# A Minibinder for Pseudoalteromonas rubra Lysozyme

The target is lysozyme from Pseudoalteromonas rubra; the sequence shown may be one domain of it.

Target sequence: MNQAGESVREIYRSFGVYTSSDKVVDFIKGWEGFKASPYKVLNSDGEPTGKWTVGYGHEISNEEYLSGSYNNITEERAMGLLMSDIAAAEVRVNRFISINGGTTLNQNQYDALVSLSMNSGYIERFPNLSSNFSQANHGGVAFEFLDITNGGLSGLVKRRAAEYNMYLNGDYSGRP

Starting binder, the first reference: MSARRSRRSSRGFDEYTPEELEAIREAFKEFYEELKKNNPESAKAFLEHFKAFANNPRLSPSARRHARWLREKLKAL

The predicted pose of the binder on its target:
Amino acid sequence: MNQAGESVREIYRSFGVYTSSDKVVDFIKGWEGFKASPYKVLNSDGEPTGKWTVGYGHEISNEEYLSGSYNNITEERAMGLLMSDIAAAEVRVNRFISINGGTTLNQNQYDALVSLSMNSGYIERFPNLSSNFSQANHGGVAFEFLDITNGGLSGLVKRRAAEYNMYLNGDYSGRP
Amino acid sequence: MSARRSRRSSRGFDEYTPEELEAIREAFKEFYEELKKNNPESAKAFLEHFKAFANNPRLSPSARRHARWLREKLKAL
């Protein structure tokens, strides 16, 4: 019950039709994995980006890293950070839906967009995603996930395929 | 691992180099083989969607080529 992150959901809780399911929370946990202490984010050339990740994919600044406040965090704290990051992703996805025609989604379609936004940020920058969404072409929306791989990075190809399968087939089972 | 993020704009299928296409093929094959092991009905559906996409006039020509390519690379499995 305390894992519900009661205070996390108050600020950006989606009202009415759209809320991320527990299934997509578990999906994201599986793909991000748990890290109790910060580790460096590297670019495709293996060089530091100046960012750090902790918990379940939570990004922190170098200043936050140096503060020591994220050293050896509990899984409970990591879940709180994750639920906050999911709430932010929900805000981005809800905006994406609104600016692209307000297409009605089922739970697994919404969850897949939240997962994509968790990993990719502002998804409206993907023009083929926006175009297919505006036309209510759900097959095309799902298929476009497969191109969001930073030039074919193996982990992203697999993650996008898992999210494609969630969107189109309602299958949350894809893992690293 | 999970530290990588997809922050760049998407690229169309026709823009990938042969090396990128091979990396994409290998990753999809690995994903598909694991999916088939754990959920064979989902794996079957996964392949059938690419056939439909390859012939779907609502997708761009580039997307249709991409779907055909994926179907070809995965059907031997």

No binding was measured for anything described here: every structure, contact and effect is a computed prediction.

## The N-terminal loop and the three helices

Problem: The first design applies R7G + A23T + A27F + N39D to the starting binder. In this reference, binder R7 forms a salt bridge with target E59, and its backbone hydrogen-bonds to target R125. Binder A23 only comes near target G152, A27 packs against target S154, V157 and K158, and N39 hydrogen-bonds to target D171. Is this set of changes likely to make the binder stickier toward the target?

Solution: No, it is predicted to be far less sticky, and the starting binder stays the reference. The model settles on no clear placement, so no new contacts can be read. One possible cost is N39->D, which puts a negative charge near target D171, itself negative.

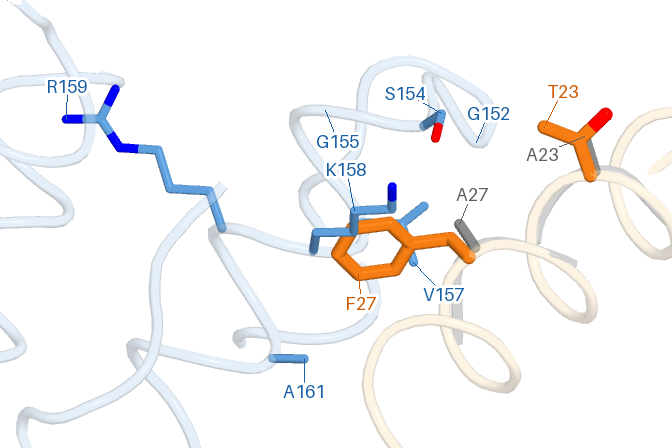
Close-up of A27->F and A23->T laid onto the earlier design's pose, with the old side chains gray, the new ones orange and target residues, including G152, S154, V157 and K158, blue. Each close-up shows one of several predicted models, with close polar atoms joined by dashes; the text counts only contacts that most of the models share.

Problem: The next design applies S6T + L35Q + H66L to the same reference. Binder S6 hydrogen-bonds to target N119, S120 and R160 and touches target I148 and L156. Binder L35 lies near target N165 and D171 without firm contact. Binder H66 packs on target F143 and hydrogen-bonds to target D147. How would these changes alter the interaction with the target?

Solution: They would weaken it greatly, by prediction, and the reference is unchanged. The binder now sits elsewhere on the target: T6 comes near target R13, Q35 hydrogen-bonds to target S84, and L66 packs on target F15. Leucine cannot replace the hydrogen bond H66 made to target D147, which may contribute, but the contacts don't show which change moved the binder.

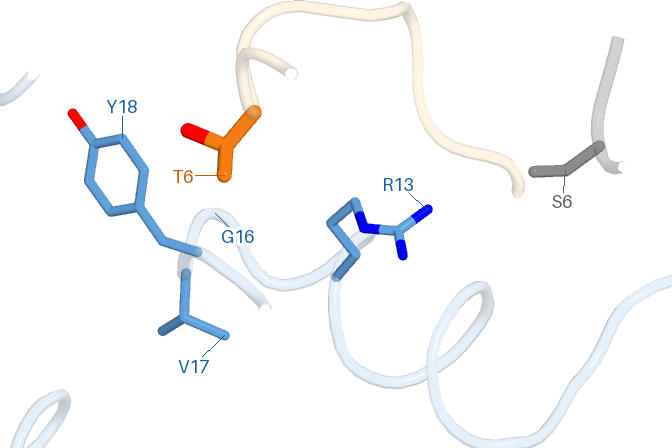
Close-up of S6->T, with the old binder laid onto the new pose and target R13, G16, V17 and Y18 drawn.

Problem: Now R4K + R58M + A63F, again on the starting binder. Binder R4 hydrogen-bonds to the backbone of target N43 and packs on target S44, while its own backbone bonds to target N119. Binder R58 hydrogen-bonds to the backbone of target Q135 and packs on target N137. Binder A63 packs on target F143. Does this design make the binder stickier to the target?

Solution: No, it is predicted to be much less sticky, and the starting binder remains the reference. The complex cannot be modelled with any certainty, so the fate of each contact is unknown. Phenylalanine is far bulkier than alanine, so A63->F may not fit where the small side chain met target F143.

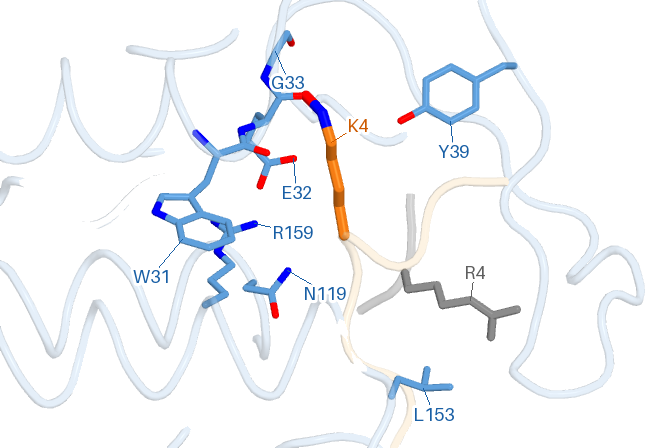
Close-up of R4->K, with target residues including Y39, N119, L153 and R159 drawn.

## Around target D147 and K158

Problem: This design applies S10Y + L35E + F46M to the starting binder. Binder S10 hydrogen-bonds to target E144 and packs on target D147. Binder L35 lies close to target N165 and D171, and binder F46 packs on target Y164. Give a verdict on the predicted binding: tighter, looser or the same?

Solution: Tighter, by prediction. All three changes are carried forward, and this design becomes the reference. Y10 now packs on target F126, P127 and D147 and hydrogen-bonds to D147. E35 hydrogen-bonds to target N165 but sits near D171, which shares its negative charge, and M46 keeps the contact with target Y164. Binder H66 gains packing on target L146 and D147, while binder R4 and S6 lose their hydrogen bonds to target N119. Tyrosine's large ring probably covers more of the target than serine can, but the three changes came together and share the credit.

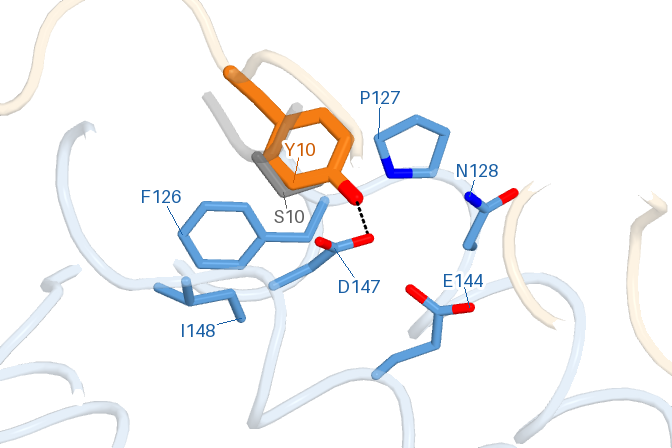
Close-up of S10->Y, with target F126, P127, N128, E144, D147 and I148 drawn.

Problem: On the new reference, a design tries A3D + F13M + E30D. Binder A3 lies near target N119 and binder F13 near target D147, neither firmly. Binder E30 packs on target K158 and forms a salt bridge with it. Is this likely to make the binder stickier toward the target?

Solution: No, it is likely far less sticky, by prediction, and the reference stands. The model offers no dependable pose. Aspartate keeps the negative charge of E30 but is shorter, so it may hold target K158 less well.

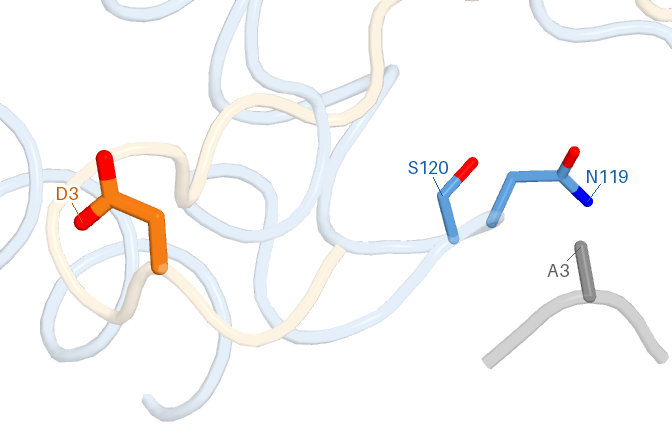
Close-up of A3->D laid onto the earlier design's pose, with target N119 and S120 drawn.

Problem: Consider Y10R + F31V + S42Y + H49R. In the reference, binder Y10 packs on target F126, P127 and D147 and hydrogen-bonds to D147. Binder F31 packs on target K158, A161 and A162, S42 sits near target N165 and D171, and H49 packs on target L168. How would these changes affect the interaction with the target?

Solution: They would weaken it severely, the prediction says, so none is kept. No placement is clear enough to show what the new side chains touch. Valine is smaller than phenylalanine, so F31->V probably gives up hydrophobic contact with target A161 and A162.

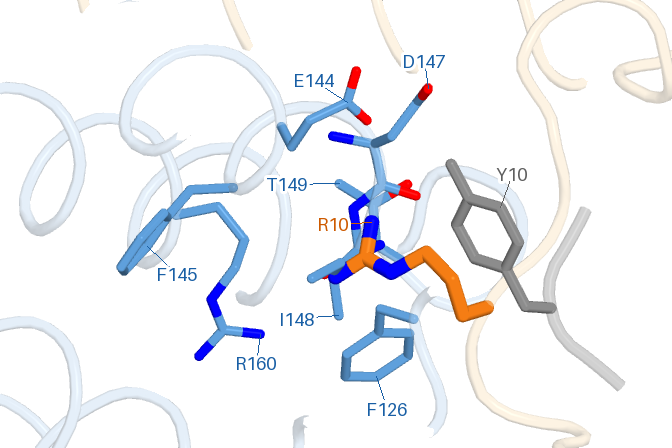
Close-up of Y10->R laid onto the earlier design's pose, with target residues including F126, E144, D147 and R160 drawn.

Problem: Another design changes the same tyrosine, with S2A + R5H + Y10I + E20Q. Binder S2 only approaches target N119, and R5 has no lasting contact. Y10 has its packing on target F126, P127 and D147 and its hydrogen bond to D147, and binder E20 packs on target G151. Does this make the binder stickier to the target?

Solution: No, it is predicted to be far less sticky, and the reference does not change. The modelled position is too uncertain to list contacts. Isoleucine has neither the aromatic ring nor the hydroxyl of tyrosine, so Y10->I likely loses what Y10 offered near target D147.

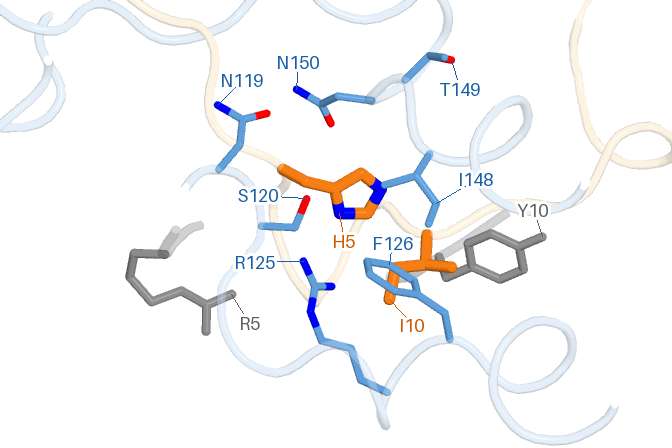
Close-up of R5->H and Y10->I laid onto the earlier design's pose, with target residues including N119, R125, F126 and I148 drawn.

## Around target F143, L146 and Y164

Problem: This design applies A3R + F53Q + R58N to the reference. Binder A3 lies near target N119. Binder F53 packs on target G139, F143 and Y164. Binder R58 hydrogen-bonds to the backbone of target Q135 and packs on target N137. Give a verdict on the predicted binding: tighter, looser or the same?

Solution: About the same, by prediction, so the reference is kept. The pose shifts. Q53 still packs on target G139 and F143 and now hydrogen-bonds to the backbone of target G140, while the backbone of N58 bonds to target N132. R3 finds no lasting partner. Binder Y16 trades its hydrogen bond to target D147 for one to T149, and binder F28 and F31 lose some packing. The polar glutamine probably repays with a hydrogen bond part of what the lost aromatic ring gave.

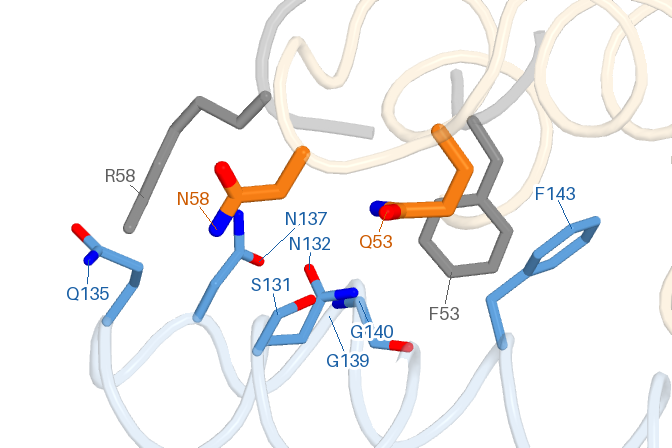
Close-up of F53->Q and R58->N, with target residues including N132, Q135, N137, G140 and F143 drawn.

Problem: Next comes R4Y + Y10F + A27L + E30L. Binder R4 now only comes near target E59, M118 and N119. Y10 packs on target F126, P127 and D147 and hydrogen-bonds to D147. Binder A27 packs on target S154 and V157, and E30 holds target K158 by packing and a salt bridge. Is this likely to make the binder stickier toward the target?

Solution: No, it is predicted to be far less sticky, and the reference stays. The model cannot place the binder reliably. Leucine has no charge, so E30->L cannot keep the salt bridge with target K158, a plausible part of the loss.

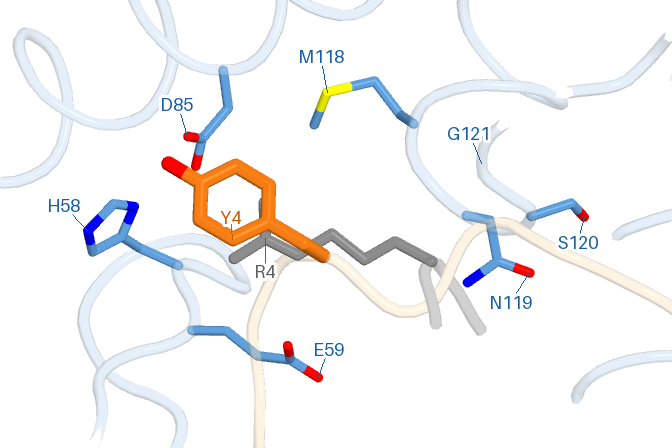
Close-up of R4->Y laid onto the earlier design's pose, with target residues including E59, M118, N119 and S120 drawn.

Problem: A design tries M1T + R4F + F13K + R58L. Binder M1 has no lasting contact, R4 is near target E59, M118 and N119, and F13 is near target D147. Only R58 is well engaged, through a hydrogen bond to the backbone of target Q135 and packing on target N137. How would these changes alter the interaction with the target?

Solution: They are predicted to weaken it greatly, and the reference is unchanged. No trustworthy pose emerges. The earlier contacts do not explain a drop this large: three of the residues touched little, and R58 was replaced by asparagine in the previous section's first design at no clear predicted cost.

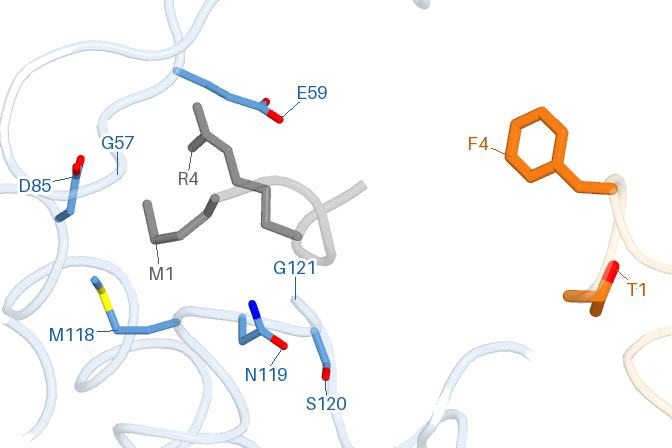
Close-up of R4->F and M1->T laid onto the earlier design's pose, with target residues including E59, M118, N119 and S120 drawn.

Problem: Here the changes are A3S + F28A + E30Q + F50V. Binder A3 lies near target N119. Binder F28 packs on target L146, V157 and A161, and F50 packs on target F143, L146 and Y164. Binder E30 has its salt bridge with target K158. Does this design make the binder stickier to the target?

Solution: No, much less sticky, according to the prediction, and the reference holds. The contacts of the new residues cannot be read with any confidence. F28->A and F50->V both replace a large aromatic side chain with a smaller one, which probably uncovers hydrophobic surface around target L146.

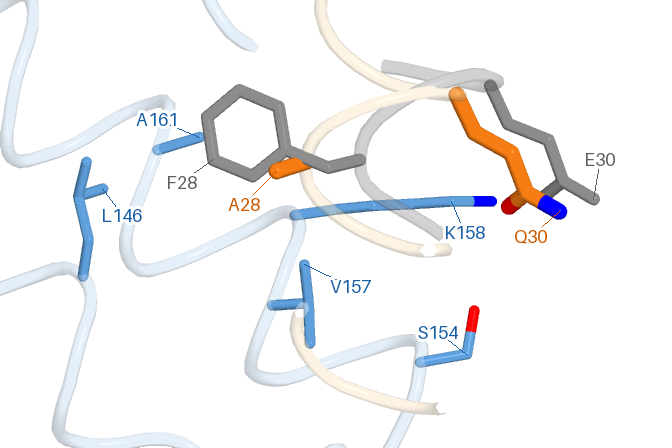
Close-up of F28->A and E30->Q laid onto the earlier design's pose, with target L146, S154, V157, K158 and A161 drawn.

## The N-terminal arm and the target's Y164 to D171 stretch

Problem: This design applies R7N + E35R + M46E. In the reference, binder R7 is only near target R125 and N150. Binder E35 hydrogen-bonds to target N165 while sitting near the like-charged D171, and binder M46 packs on target Y164. Give a verdict on the predicted binding: tighter, looser or the same?

Solution: Much looser, by prediction, so the reference is kept. N7 makes no lasting contact, and R35 only comes near target A161 and N165. E46 still packs on target Y164 and adds a hydrogen bond to N165. Binder F13 gains packing on target F143, L146 and D147, but Y10 and Y16 lose contacts with D147, and E30 no longer packs on K158. With gains and losses this mixed, the contacts do not clearly explain the size of the drop.

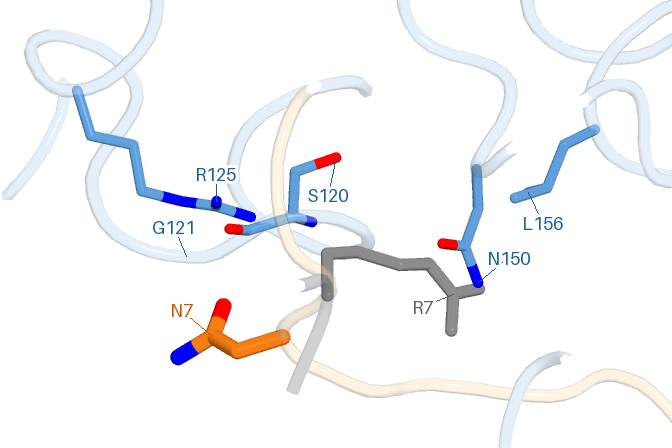
Close-up of R7->N, with target S120, G121, R125, N150 and L156 drawn.

Problem: Take M1Y + R4Q + F31D. Binder M1 has no lasting contact, and R4 is merely close to target E59, M118 and N119. Binder F31 packs on target K158, A161 and A162. Is this likely to make the binder stickier toward the target?

Solution: No, it is likely far less sticky, by prediction, and nothing is carried forward. The modelled complex is too uncertain to interpret. F31->D swaps a hydrophobic ring for a charged group beside target A161 and A162, which is probably unfavorable.

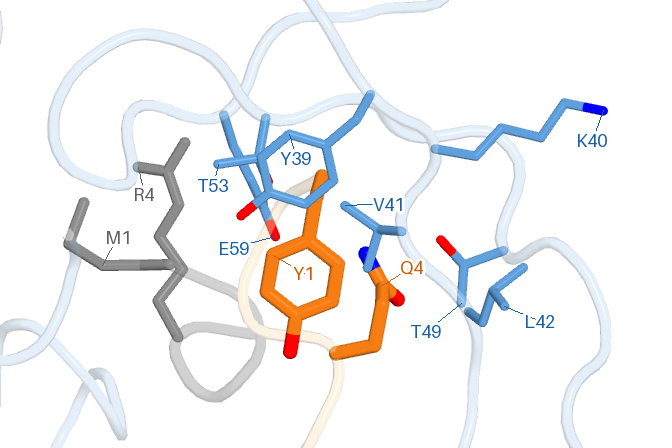
Close-up of R4->Q and M1->Y laid onto the earlier design's pose, with target residues including Y39, K40, V41 and E59 drawn.

Problem: The next design is R4H + Y16H + I24V + H49A. Binder R4 is close to target E59, M118 and N119. Binder Y16 hydrogen-bonds to both the side chain and the backbone of target D147. Binder I24 packs on target G152, and H49 on target L168. How would these changes affect the interaction with the target?

Solution: They would weaken it heavily, on prediction, and the reference remains. No well-defined pose results. Histidine is smaller than tyrosine and lacks its hydroxyl, so Y16->H may fail to keep the link to target D147.

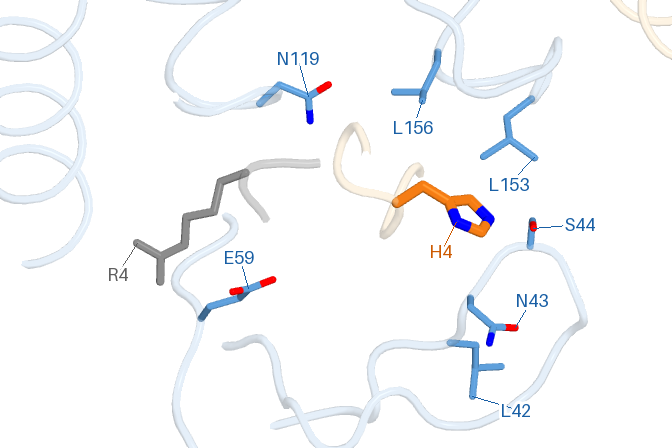
Close-up of R4->H laid onto the earlier design's pose, with target residues including N43, S44, E59 and N119 drawn.

Problem: R4H returns in new company: R4H + G12Y + M46A + R58S. Binder R4 is near target E59, M118 and N119, and G12 near target D147. Binder M46 packs on target Y164, and R58 hydrogen-bonds to the backbone of target Q135 and packs on target N137. Does this make the binder stickier to the target?

Solution: No, far less sticky is the prediction, and the reference is untouched. Again the binder's position is unresolved. Alanine is much smaller than methionine, so M46->A probably gives up contact with target Y164.

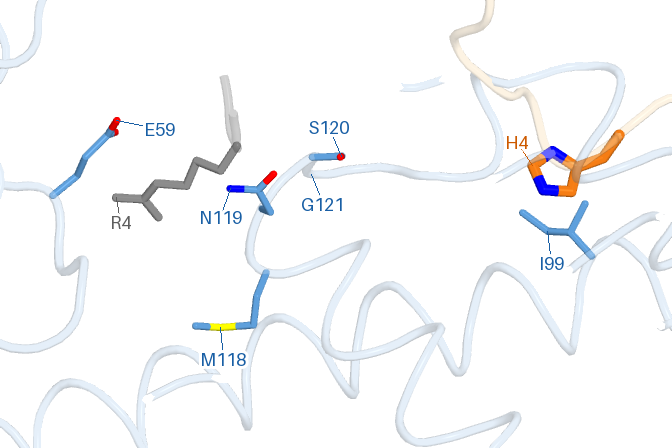
Close-up of R4->H laid onto the earlier design's pose, with target residues including E59, M118, N119 and S120 drawn.

Problem: This design applies S2N + R7F + Y10R + Y16S. Binder S2 is near target N119, and R7 near target R125 and N150. Binder Y10 packs on target F126, P127 and D147, and both Y10 and Y16 hydrogen-bond to D147. Give a verdict on the predicted binding: tighter, looser or the same?

Solution: Far looser, by prediction, so the reference survives. The model gives no firm view of the new contacts. Two aromatic rings disappear beside target D147 at once, which probably costs much of the contact there.

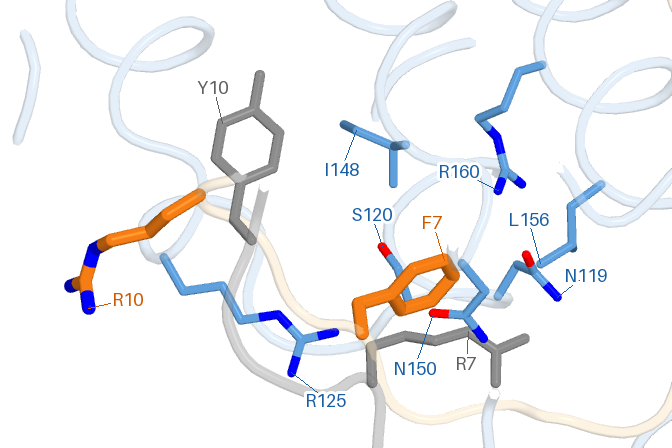
Close-up of R7->F and Y10->R, with target residues including S120, R125, I148 and N150 drawn.

Problem: Now A3G + R4K + N56I. Binder A3 lies near target N119, R4 near target E59, M118 and N119, and N56 has no lasting contact. Is this likely to make the binder stickier toward the target?

Solution: No, it is predicted to be far less sticky, and the reference stays as it was. The placement is unclear. None of the three residues held the target firmly, and R4->K even keeps the positive charge, so the contacts leave this result unexplained.

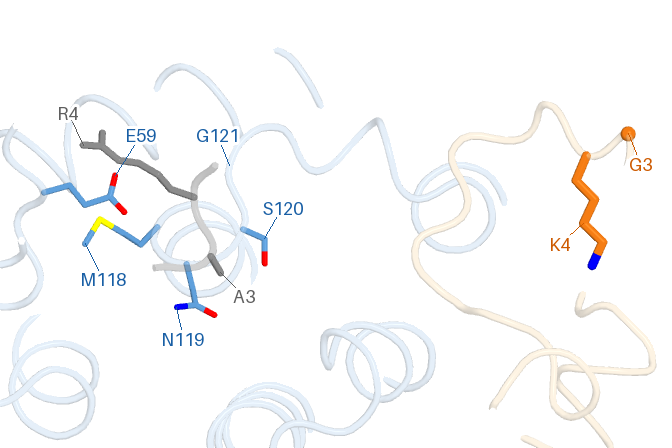
Close-up of R4->K and A3->G laid onto the earlier design's pose, with target E59, M118, N119, S120 and G121 drawn.

Problem: This design applies S9G + E35T + H49Q + L59M to the reference. Binder S9 has no lasting contact. Binder E35 hydrogen-bonds to target N165 but sits near the like-charged D171. Binder H49 packs on target L168, and L59 is only near target N132, N137 and G140. How would these changes alter the interaction with the target?

Solution: They would strengthen it, by prediction, so all four are carried forward. Q49 keeps its packing on target L168 and adds hydrogen bonds to target Y164 and N169. M59 packs on target G140 and F143, T35 stays near N165, and G9 comes near N150. Elsewhere, binder Y10 gains target N128, A27 gains K158 and N39 packs on D171, while H66 loses L146 and D147. E35->T removes a negative charge near target D171, which may help, though no single change can be credited.

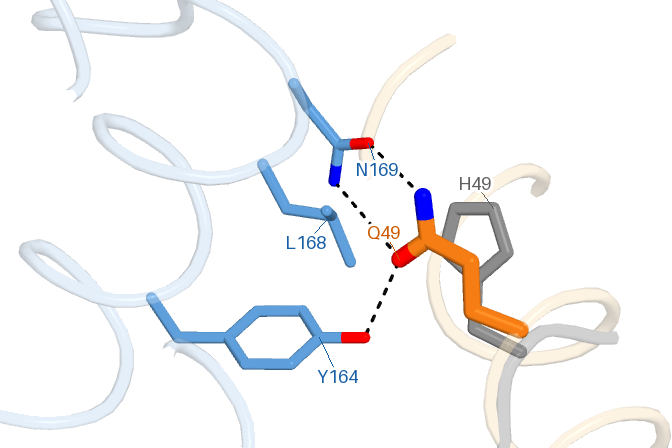
Close-up of H49->Q, with target Y164, L168 and N169 drawn.

This last design is the overall best, and it is predicted to bind far better than the starting binder. It carries S9G + S10Y + L35T + F46M + H49Q + L59M.

Final binder sequence: MSARRSRRGYRGFDEYTPEELEAIREAFKEFYEETKKNNPESAKAMLEQFKAFANNPRMSPSARRHARWLREKLKAL

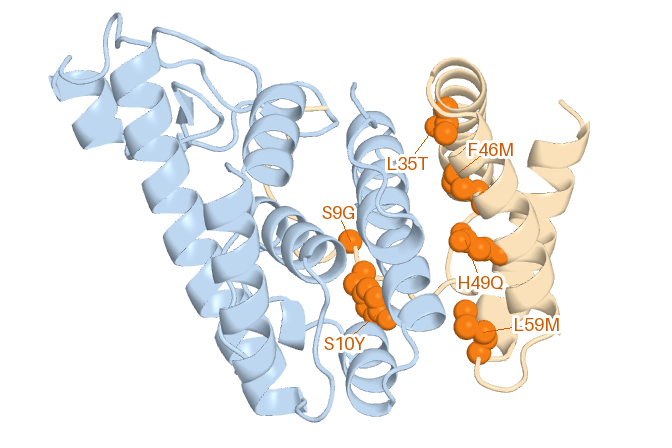
The whole final complex, with the target pale blue, the binder pale orange and the side chains that differ from the start shown as orange spheres.

## What this target wants from a binder

The predictions favor a hydrophobic core with polar contacts around it. Binder F28, F31 and F50 cover target F143, L146, V157, A161, A162 and Y164, and large hydrophobic side chains look best there: every design that shrinks one or puts a charge in its place is predicted to do far worse, though always alongside other changes. Position 53 seems more tolerant, since glutamine appears in a design that holds level. On helix 3, small A63 and A67 sit with H66 and L70 against target F143, and bulk at 63 is a risk.

Near target D147, tyrosines at 10 and 16 are favored, each pairing a ring with a hydroxyl. Arginine, isoleucine and phenylalanine at 10, and histidine and serine at 16, appear only in designs that fall far behind. At 30, glutamate suits the positive charge of target K158; aspartate, glutamine and leucine all appear in much weaker designs.

Toward target Y164 to D171, the best prediction has glutamine at 49, methionine at 46 and neutral side chains at 35, 39 and 42. Extra negative charge near target D171 is best avoided, with some doubt, because glutamate at 35 was part of one improved design. M59 adds useful packing on target F143.

The N-terminal arm is the least settled part. Changes at R4 recur in designs predicted to do far worse, yet R4 touches little in the improved designs, and its effect is never isolated. The cautious choice is to leave it alone and to test changes there one at a time.